# An antibody Fv against immunity protein 53

Target, immunity protein 53 of an Actinomycetes polymorphic toxin system (possibly a single domain): MIRFDLAEFAAAVHRCAPRWERAGIRWTLTFGPEYDKPAAWVDCETGDSTGHLIVWTSGEAELDTADLTTGIVHPTHYDLTGPQELHTCLDELTNRLTGTV

Starting antibody: VH: DVQLQESGPSLVKPSQTLSLTCSVTGDSTKIYDVSWIRKFPGNRLEYMGYVNNLGKTNYNPSLKSRISITRDTSKNQYYLDLNSVTTEDTATYYCANDINFYWGQGTLVTVSA VL: DIVLTQSPATLSVTPGNSVSLSCRASQSVGYDLHWYQQKSHESPRLLIKFASILESGIPSRFSGSGSGTDFTLSINSVETEDFGMYFCQQLLKDPSTFGGGTKLEIK

The site comprised a helical stretch around Arg19, Arg22 and Ala23, another from Gln84 to Thr98, and adjoining loops bearing Gly24, Thr46, Asp48 and Thr100. Target residues carry no prefix, while H: and L: mark the antibody's heavy and light chains, each numbered sequentially. All structures and binding effects were model predictions, and experiments might show otherwise. Each mutant was made from, and compared with, the best design so far, called the template.

## CDR-H2 and the light-chain edge

The mutant H:p.Leu54Pro + L:p.Tyr31Arg was predicted to bind much more weakly. In the template, H:Leu54 rested against Gly24 and L:Tyr31 against His87, but the mutant could not be placed reliably. Proline may have distorted CDR-H2, or arginine may have been a poor substitute for an aromatic ring beside histidine.

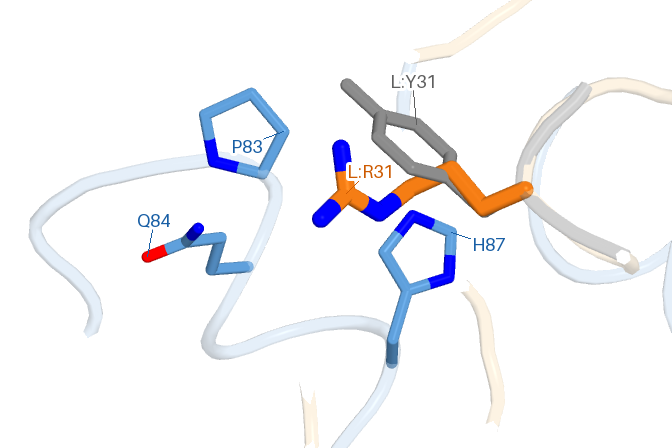
L:p.Tyr31Arg laid onto the template's pose near Pro83, Gln84 and His87, with the old side chain gray, the new one orange and target residues blue, as in all close-ups. Here and below, any dashes link polar atoms that lie close in one sampled model; the text goes by what most predictions agree on, which may be fewer bonds.

Much weaker binding was also predicted for H:p.Asn52Leu + L:p.Ile53Gln, again without a dependable pose. H:Asn52 had hydrogen-bonded to the Arg22 backbone and touched Ala23, while L:Ile53 had lain against His87. Leucine's side chain cannot make that bond, and glutamine offers less nonpolar surface, so either change could have been responsible.

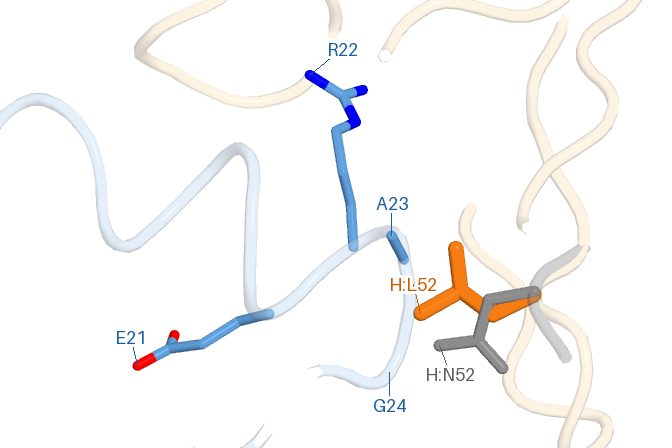
H:p.Asn52Leu laid onto the template's pose, beside Glu21, Arg22, Ala23 and Gly24.

## CDR-H1 and the surface around Thr98

With H:p.Tyr32Gly + L:p.Leu92Lys, the Fv was predicted to bind far more weakly, and its position became uncertain. The H:Tyr32 ring had covered Ala23, Thr46 and Thr98, a space glycine cannot fill. Lysine also replaced a nonpolar contact with Pro18 by a positive charge near the target's arginines.

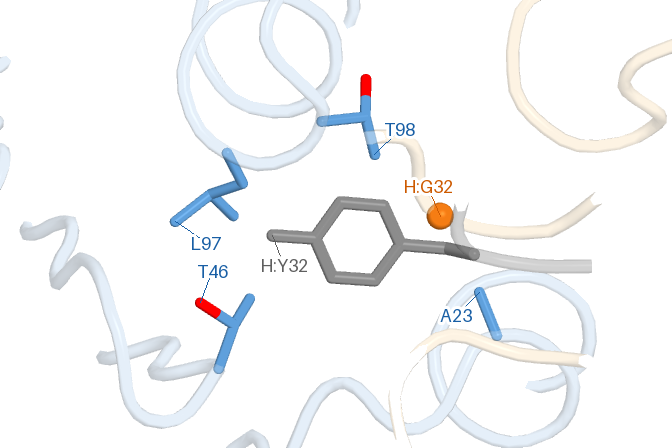
H:p.Tyr32Gly with Ala23, Thr46, Leu97 and Thr98.

H:p.Thr29Val + H:p.Tyr32Phe + L:p.Leu54Phe was predicted to bind more tightly and became the template. H:Phe32 kept the tyrosine's contacts and added Leu97, consistent with a patch that suits a nonpolar ring. L:Phe54 lay against Gln84 and hydrogen-bonded to it through its own backbone, where leucine had made no lasting contact. H:Val29 merely grazed Thr98 and Gly99.

Elsewhere, H:Lys30 exchanged its Asp48 salt bridge for a backbone bond with Thr98, H:Tyr102 bonded to the Thr100 backbone, and L:Phe50 reached Arg15, while L:Leu92 left Pro18. No single change could be credited.

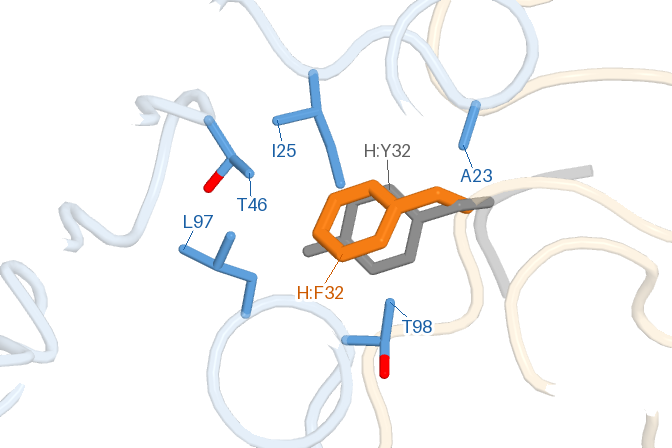
H:p.Tyr32Phe among Ala23, Ile25, Thr46, Leu97 and Thr98.

The model predicted that H:p.Ile31Leu + H:p.Asp98Glu + H:p.Tyr102Ser would bind much more weakly. H:Leu31, like isoleucine, only brushed the target, and H:Glu98 preserved the salt bridge to Arg22. Serine, however, lost the packing and hydrogen bond that H:Tyr102 had made at Thr100. H:Val2 also left Thr100, and H:Asn100 lost its bond to Asn95. Loosening of this edge may have outweighed new contacts with Gly24 and Arg19.

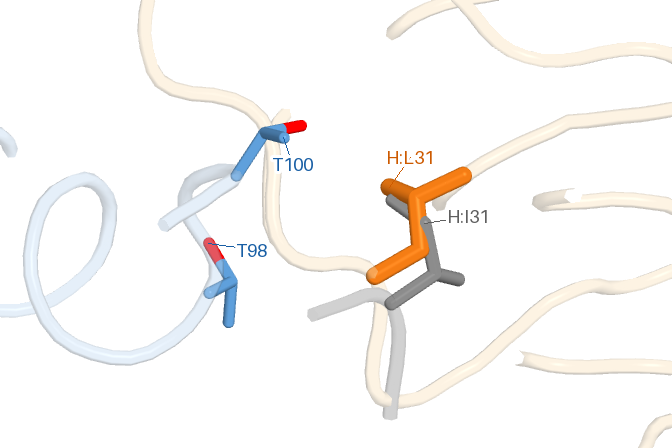
H:p.Ile31Leu beside Thr98 and Thr100.

## CDR-H3 and the surface around Arg19 and Arg22

H:p.Asp98His + L:p.Asp94Pro was predicted to bind far more weakly, and no credible complex emerged. Both aspartates had formed salt bridges with Arg22. Removing them together probably left its positive charge uncompensated, although proline could also have reshaped CDR-L3.

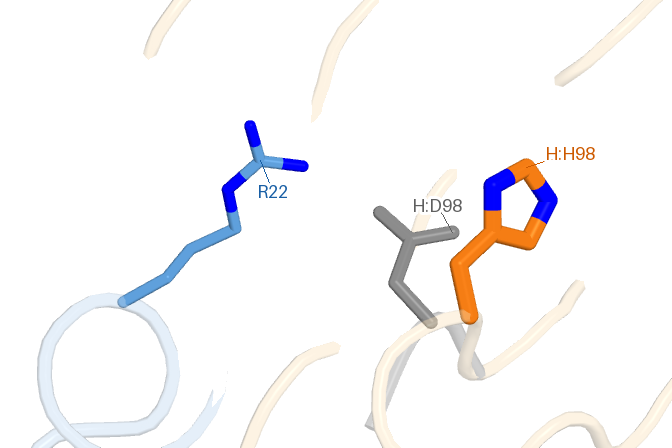
H:p.Asp98His laid onto the template's pose, next to Arg22.

For H:p.Asp98Glu + H:p.Asn100Gln + L:p.Phe54Gln, predicted binding was again much weaker and the pose unresolved. The original residues had engaged Arg22, the Asn95/Thr98/Thr100 cluster and Gln84, respectively. Both heavy-chain changes kept their functional group but added a methylene, which can misalign polar bonds. Glutamate had reached Arg22 in an earlier mutant, so the lengthened amide or the lost ring may have mattered here.

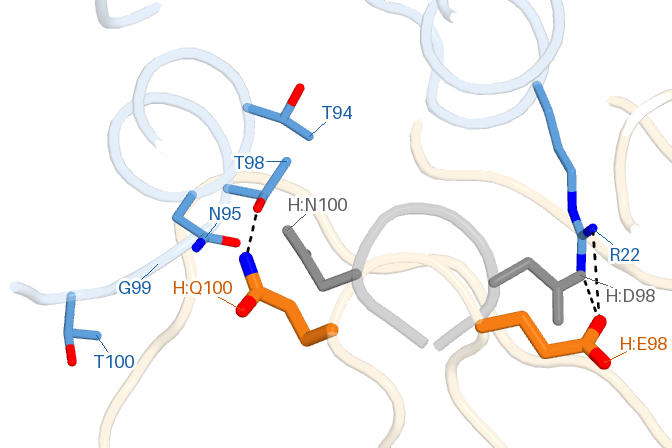
H:p.Asn100Gln and H:p.Asp98Glu with Arg22, Thr94, Asn95, Thr98, Gly99 and Thr100.

Tighter binding was predicted for H:p.Asp33Leu + H:p.Ile99Leu + L:p.Leu91Tyr, and all three changes entered the template. H:Asp33 had touched only Ala23, whereas leucine also lay against Arg19 and Arg22. H:Leu99 kept Arg19, Trp20 and Thr94 and traded Thr98 for Ala23. L:Tyr91 turned glancing contacts with both arginines into close packing, and its backbone, like that of L:Leu92, hydrogen-bonded to Arg22.

The gain came despite H:Asp98 and H:Tyr47 losing their bonds to Arg22, and H:Leu54 leaving Gly24. Arginine has a hydrocarbon stem and a flat head, and covering these with nonpolar groups may have been worth more than the lost salt bridge.

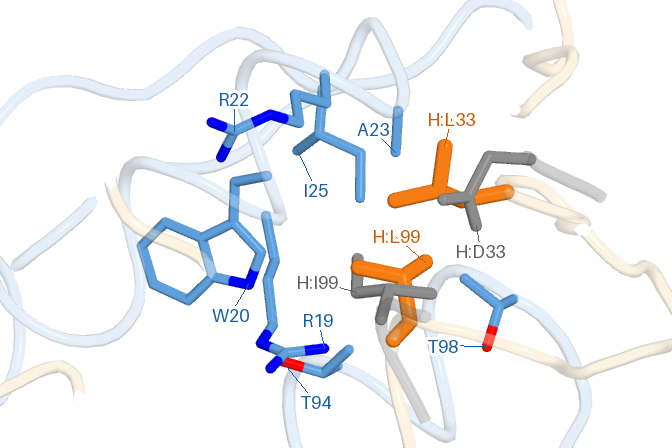
H:p.Ile99Leu and H:p.Asp33Leu among Arg19, Trp20, Arg22, Ala23, Ile25, Thr94 and Thr98.

H:p.Phe32Asn + H:p.Leu33Glu + L:p.Tyr91Trp was predicted to bind more weakly. Asparagine lost Thr46 and only skimmed Thr98. Glutamate, like the earlier aspartate, touched just Ala23 and paired with neither arginine. Tryptophan retained packing on Arg22 but lost Arg19 and the backbone bond, and the L:Leu92 and L:Asp94 bonds to Arg22 also disappeared. A new salt bridge from H:Asp98 to Arg19 apparently did not compensate.

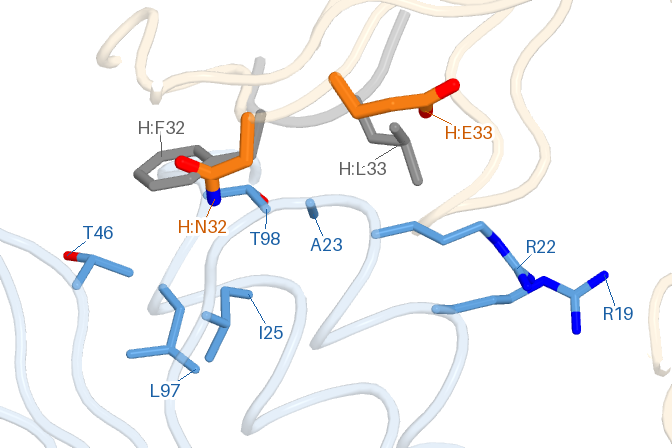
H:p.Phe32Asn and H:p.Leu33Glu with Arg19, Arg22, Ala23, Ile25, Thr46, Leu97 and Thr98.

The pair H:p.Phe32Tyr + H:p.Leu33Arg was predicted to bind much more weakly, in a different pose. H:Tyr32 left the Thr46/Thr98 patch for Ala17, Pro18, Glu21 and Trp27, while H:Arg33 formed a salt bridge with Glu21. Because tyrosine had occupied the usual patch in the starting antibody, the likelier cause was the positive charge replacing a leucine that had touched both arginines.

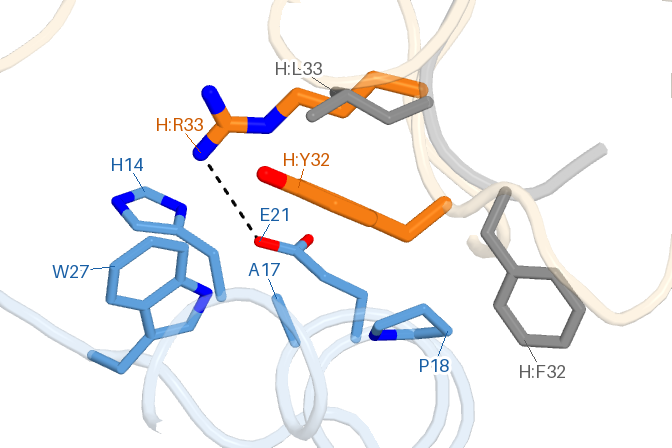
H:p.Phe32Tyr and H:p.Leu33Arg near His14, Ala17, Pro18, Glu21 and Trp27, with the template laid onto the new pose.

The Fv carrying H:p.Tyr50Trp + H:p.Leu99Phe was predicted to bind far more weakly, and its pose shifted. H:Trp50 still lay against Arg22, but H:Phe99 lost the leucine's contact with Trp20. H:Leu33 drew away from Arg19 and Ala23, and H:Asp98 lost a backbone bond to Arg19. The larger side chains may have wedged the center apart, despite added contacts at Ala23, Gly24 and Gly99.

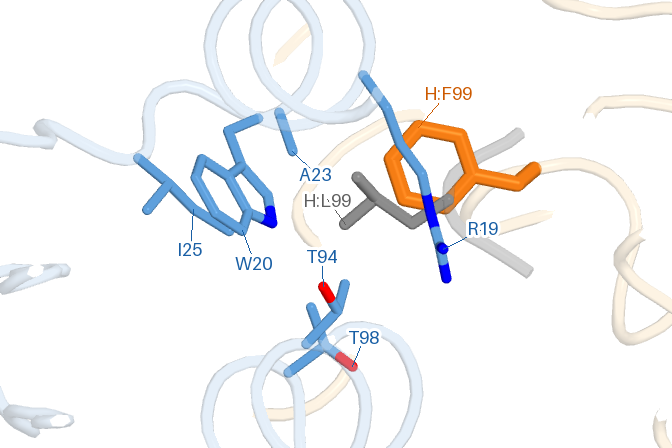
H:p.Leu99Phe among Arg19, Trp20, Ala23, Ile25, Thr94 and Thr98.

## CDR-L3 and its neighbors at Arg22

H:p.Val34Leu + L:p.Asp94Glu was predicted to bind more tightly and was adopted as the template. L:Glu94 kept the salt bridge to Arg22 and also packed against it, plausibly through its extra methylene. H:Leu54 regained Gly24, and L:Ile53 reached Gln84. Neither valine nor leucine at H:34 made lasting target contact, so any contribution from that change was presumably indirect.

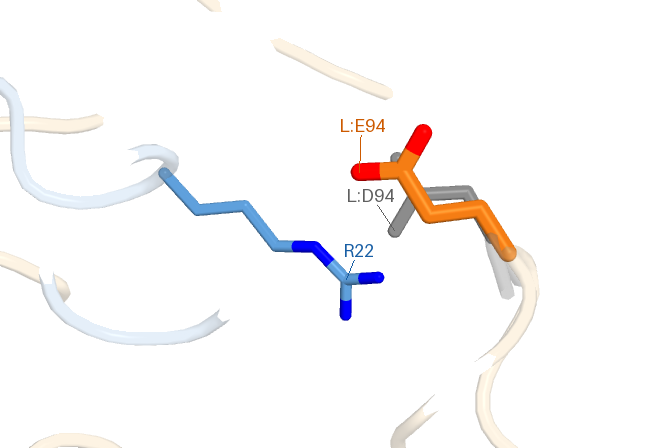
L:p.Asp94Glu beside Arg22.

Binding was predicted to be weaker for H:p.Tyr50Ile + L:p.Leu92Ala. Both positions lost hold of Arg22: isoleucine did not reproduce the ring's packing, and alanine did not maintain the backbone hydrogen bond. L:Glu94 also stopped packing there, and H:Leu99 left Ala23 as H:Phe32 reached it. Since alanine has the same backbone groups as leucine, the missing bond suggested a local shift.

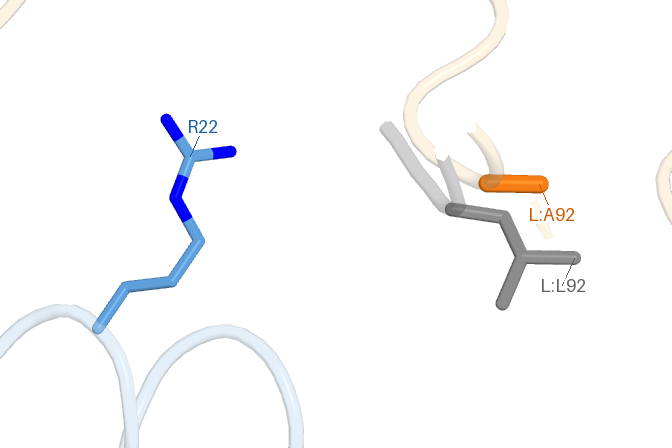
L:p.Leu92Ala beside Arg22.

The combination H:p.Tyr50Lys + L:p.Phe50Tyr + L:p.Glu94Tyr was predicted to bind much more weakly, with no trustworthy pose. It replaced one Arg22 partner with a like charge and removed the salt bridge of another, a plausible source of the loss. The effect of adding a hydroxyl to L:Phe50, which had packed against Arg15 and His87, could not be separated.

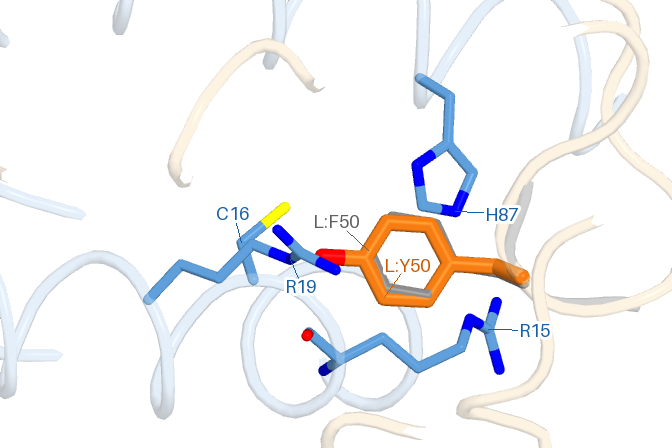
L:p.Phe50Tyr laid onto the template's pose, near Arg15, Cys16, Arg19 and His87.

## The heavy-chain rim near Thr46 and Asp48

H:p.Ser28Tyr + H:p.Val29Arg + H:p.Phe32Tyr was predicted to bind more weakly. H:28 and H:29 made only fleeting contacts around Thr98 before and after. H:Tyr32 kept the packing on Ile25, Thr46 and Thr98 and added hydrogen bonds to Thr46 and the Leu97 backbone. These contacts did not explain the decline, though burying a hydroxyl or altering the loop's shape could have carried a cost.

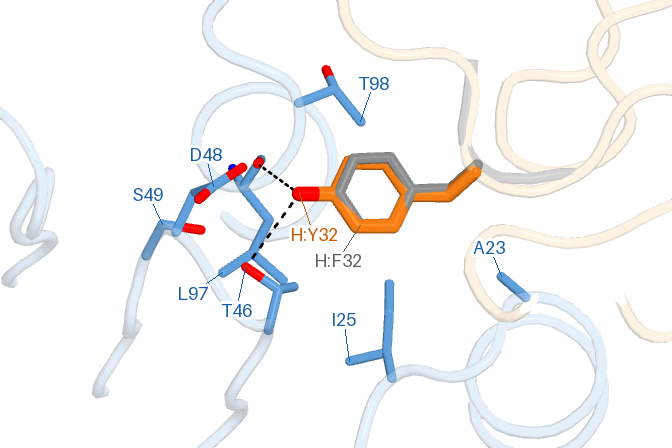
H:p.Phe32Tyr with Ala23, Ile25, Thr46, Asp48, Ser49, Leu97 and Thr98.

H:p.Lys30Arg + H:p.Leu54Phe + L:p.Lys93Ala was predicted to bind about as tightly as the template, which was retained. H:Lys30 had by then recovered its Asp48 salt bridge, and arginine kept it while losing the backbone bond to Thr98. Phenylalanine touched Gly24 as leucine had, and L:93 stayed marginal to Arg22. These peripheral positions appeared tolerant, unless opposing effects cancelled.

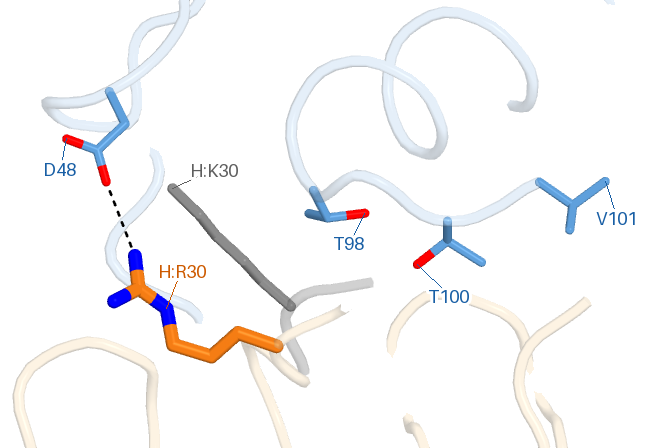
H:p.Lys30Arg near Asp48, Thr98, Thr100 and Val101.

## The assembled interface

The best design carried H:p.Thr29Val + H:p.Tyr32Phe + H:p.Asp33Leu + H:p.Val34Leu + H:p.Ile99Leu + L:p.Leu54Phe + L:p.Leu91Tyr + L:p.Asp94Glu. It was predicted to bind much more tightly than the starting antibody, with a confidently modelled interface.

Final antibody: VH: DVQLQESGPSLVKPSQTLSLTCSVTGDSVKIFLLSWIRKFPGNRLEYMGYVNNLGKTNYNPSLKSRISITRDTSKNQYYLDLNSVTTEDTATYYCANDLNFYWGQGTLVTVSA VL: DIVLTQSPATLSVTPGNSVSLSCRASQSVGYDLHWYQQKSHESPRLLIKFASIFESGIPSRFSGSGSGTDFTLSINSVETEDFGMYFCQQYLKEPSTFGGGTKLEIK

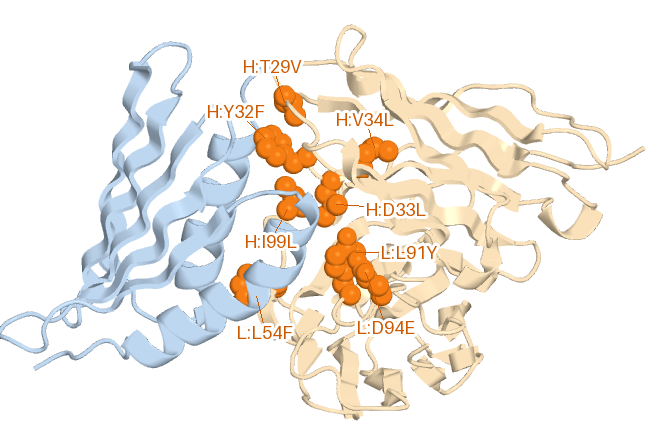
The whole final complex, with the target pale blue, the antibody pale orange and side chains that differ from the start as orange spheres.

## What the target wants from a binder

The predictions favored enclosing Arg19, Arg22 and Ala23 with leucines at H:33 and H:99 and tyrosines at H:50 and L:91. Arg22 also drew a salt bridge from glutamate at L:94, backbone bonds from L:91 and L:92, and a bond to its own backbone from H:Asn52. Arg19 was further held by H:Phe101, L:His34 and the H:Asp98 backbone.

On one flank, the favored arrangement placed phenylalanine at H:32 over Ile25, Thr46 and Thr98, with a positive side chain at H:30 for Asp48. On the other, nonpolar L:Phe50, L:Ile53 and L:Phe54 covered Arg15, Pro83, Gln84 and His87, while L:Lys49 paired with Asp91.

The predictions disfavored mutants with a charge at H:33, a positive charge at H:50, no acid at L:94, a lost ring at H:32, H:50 or H:102, or bulkier residues at H:50, H:99 and L:91. Because changes were always combined, these preferences were inferences. Overall, the model favored snug nonpolar packing around the arginines, supported by a well-placed acid.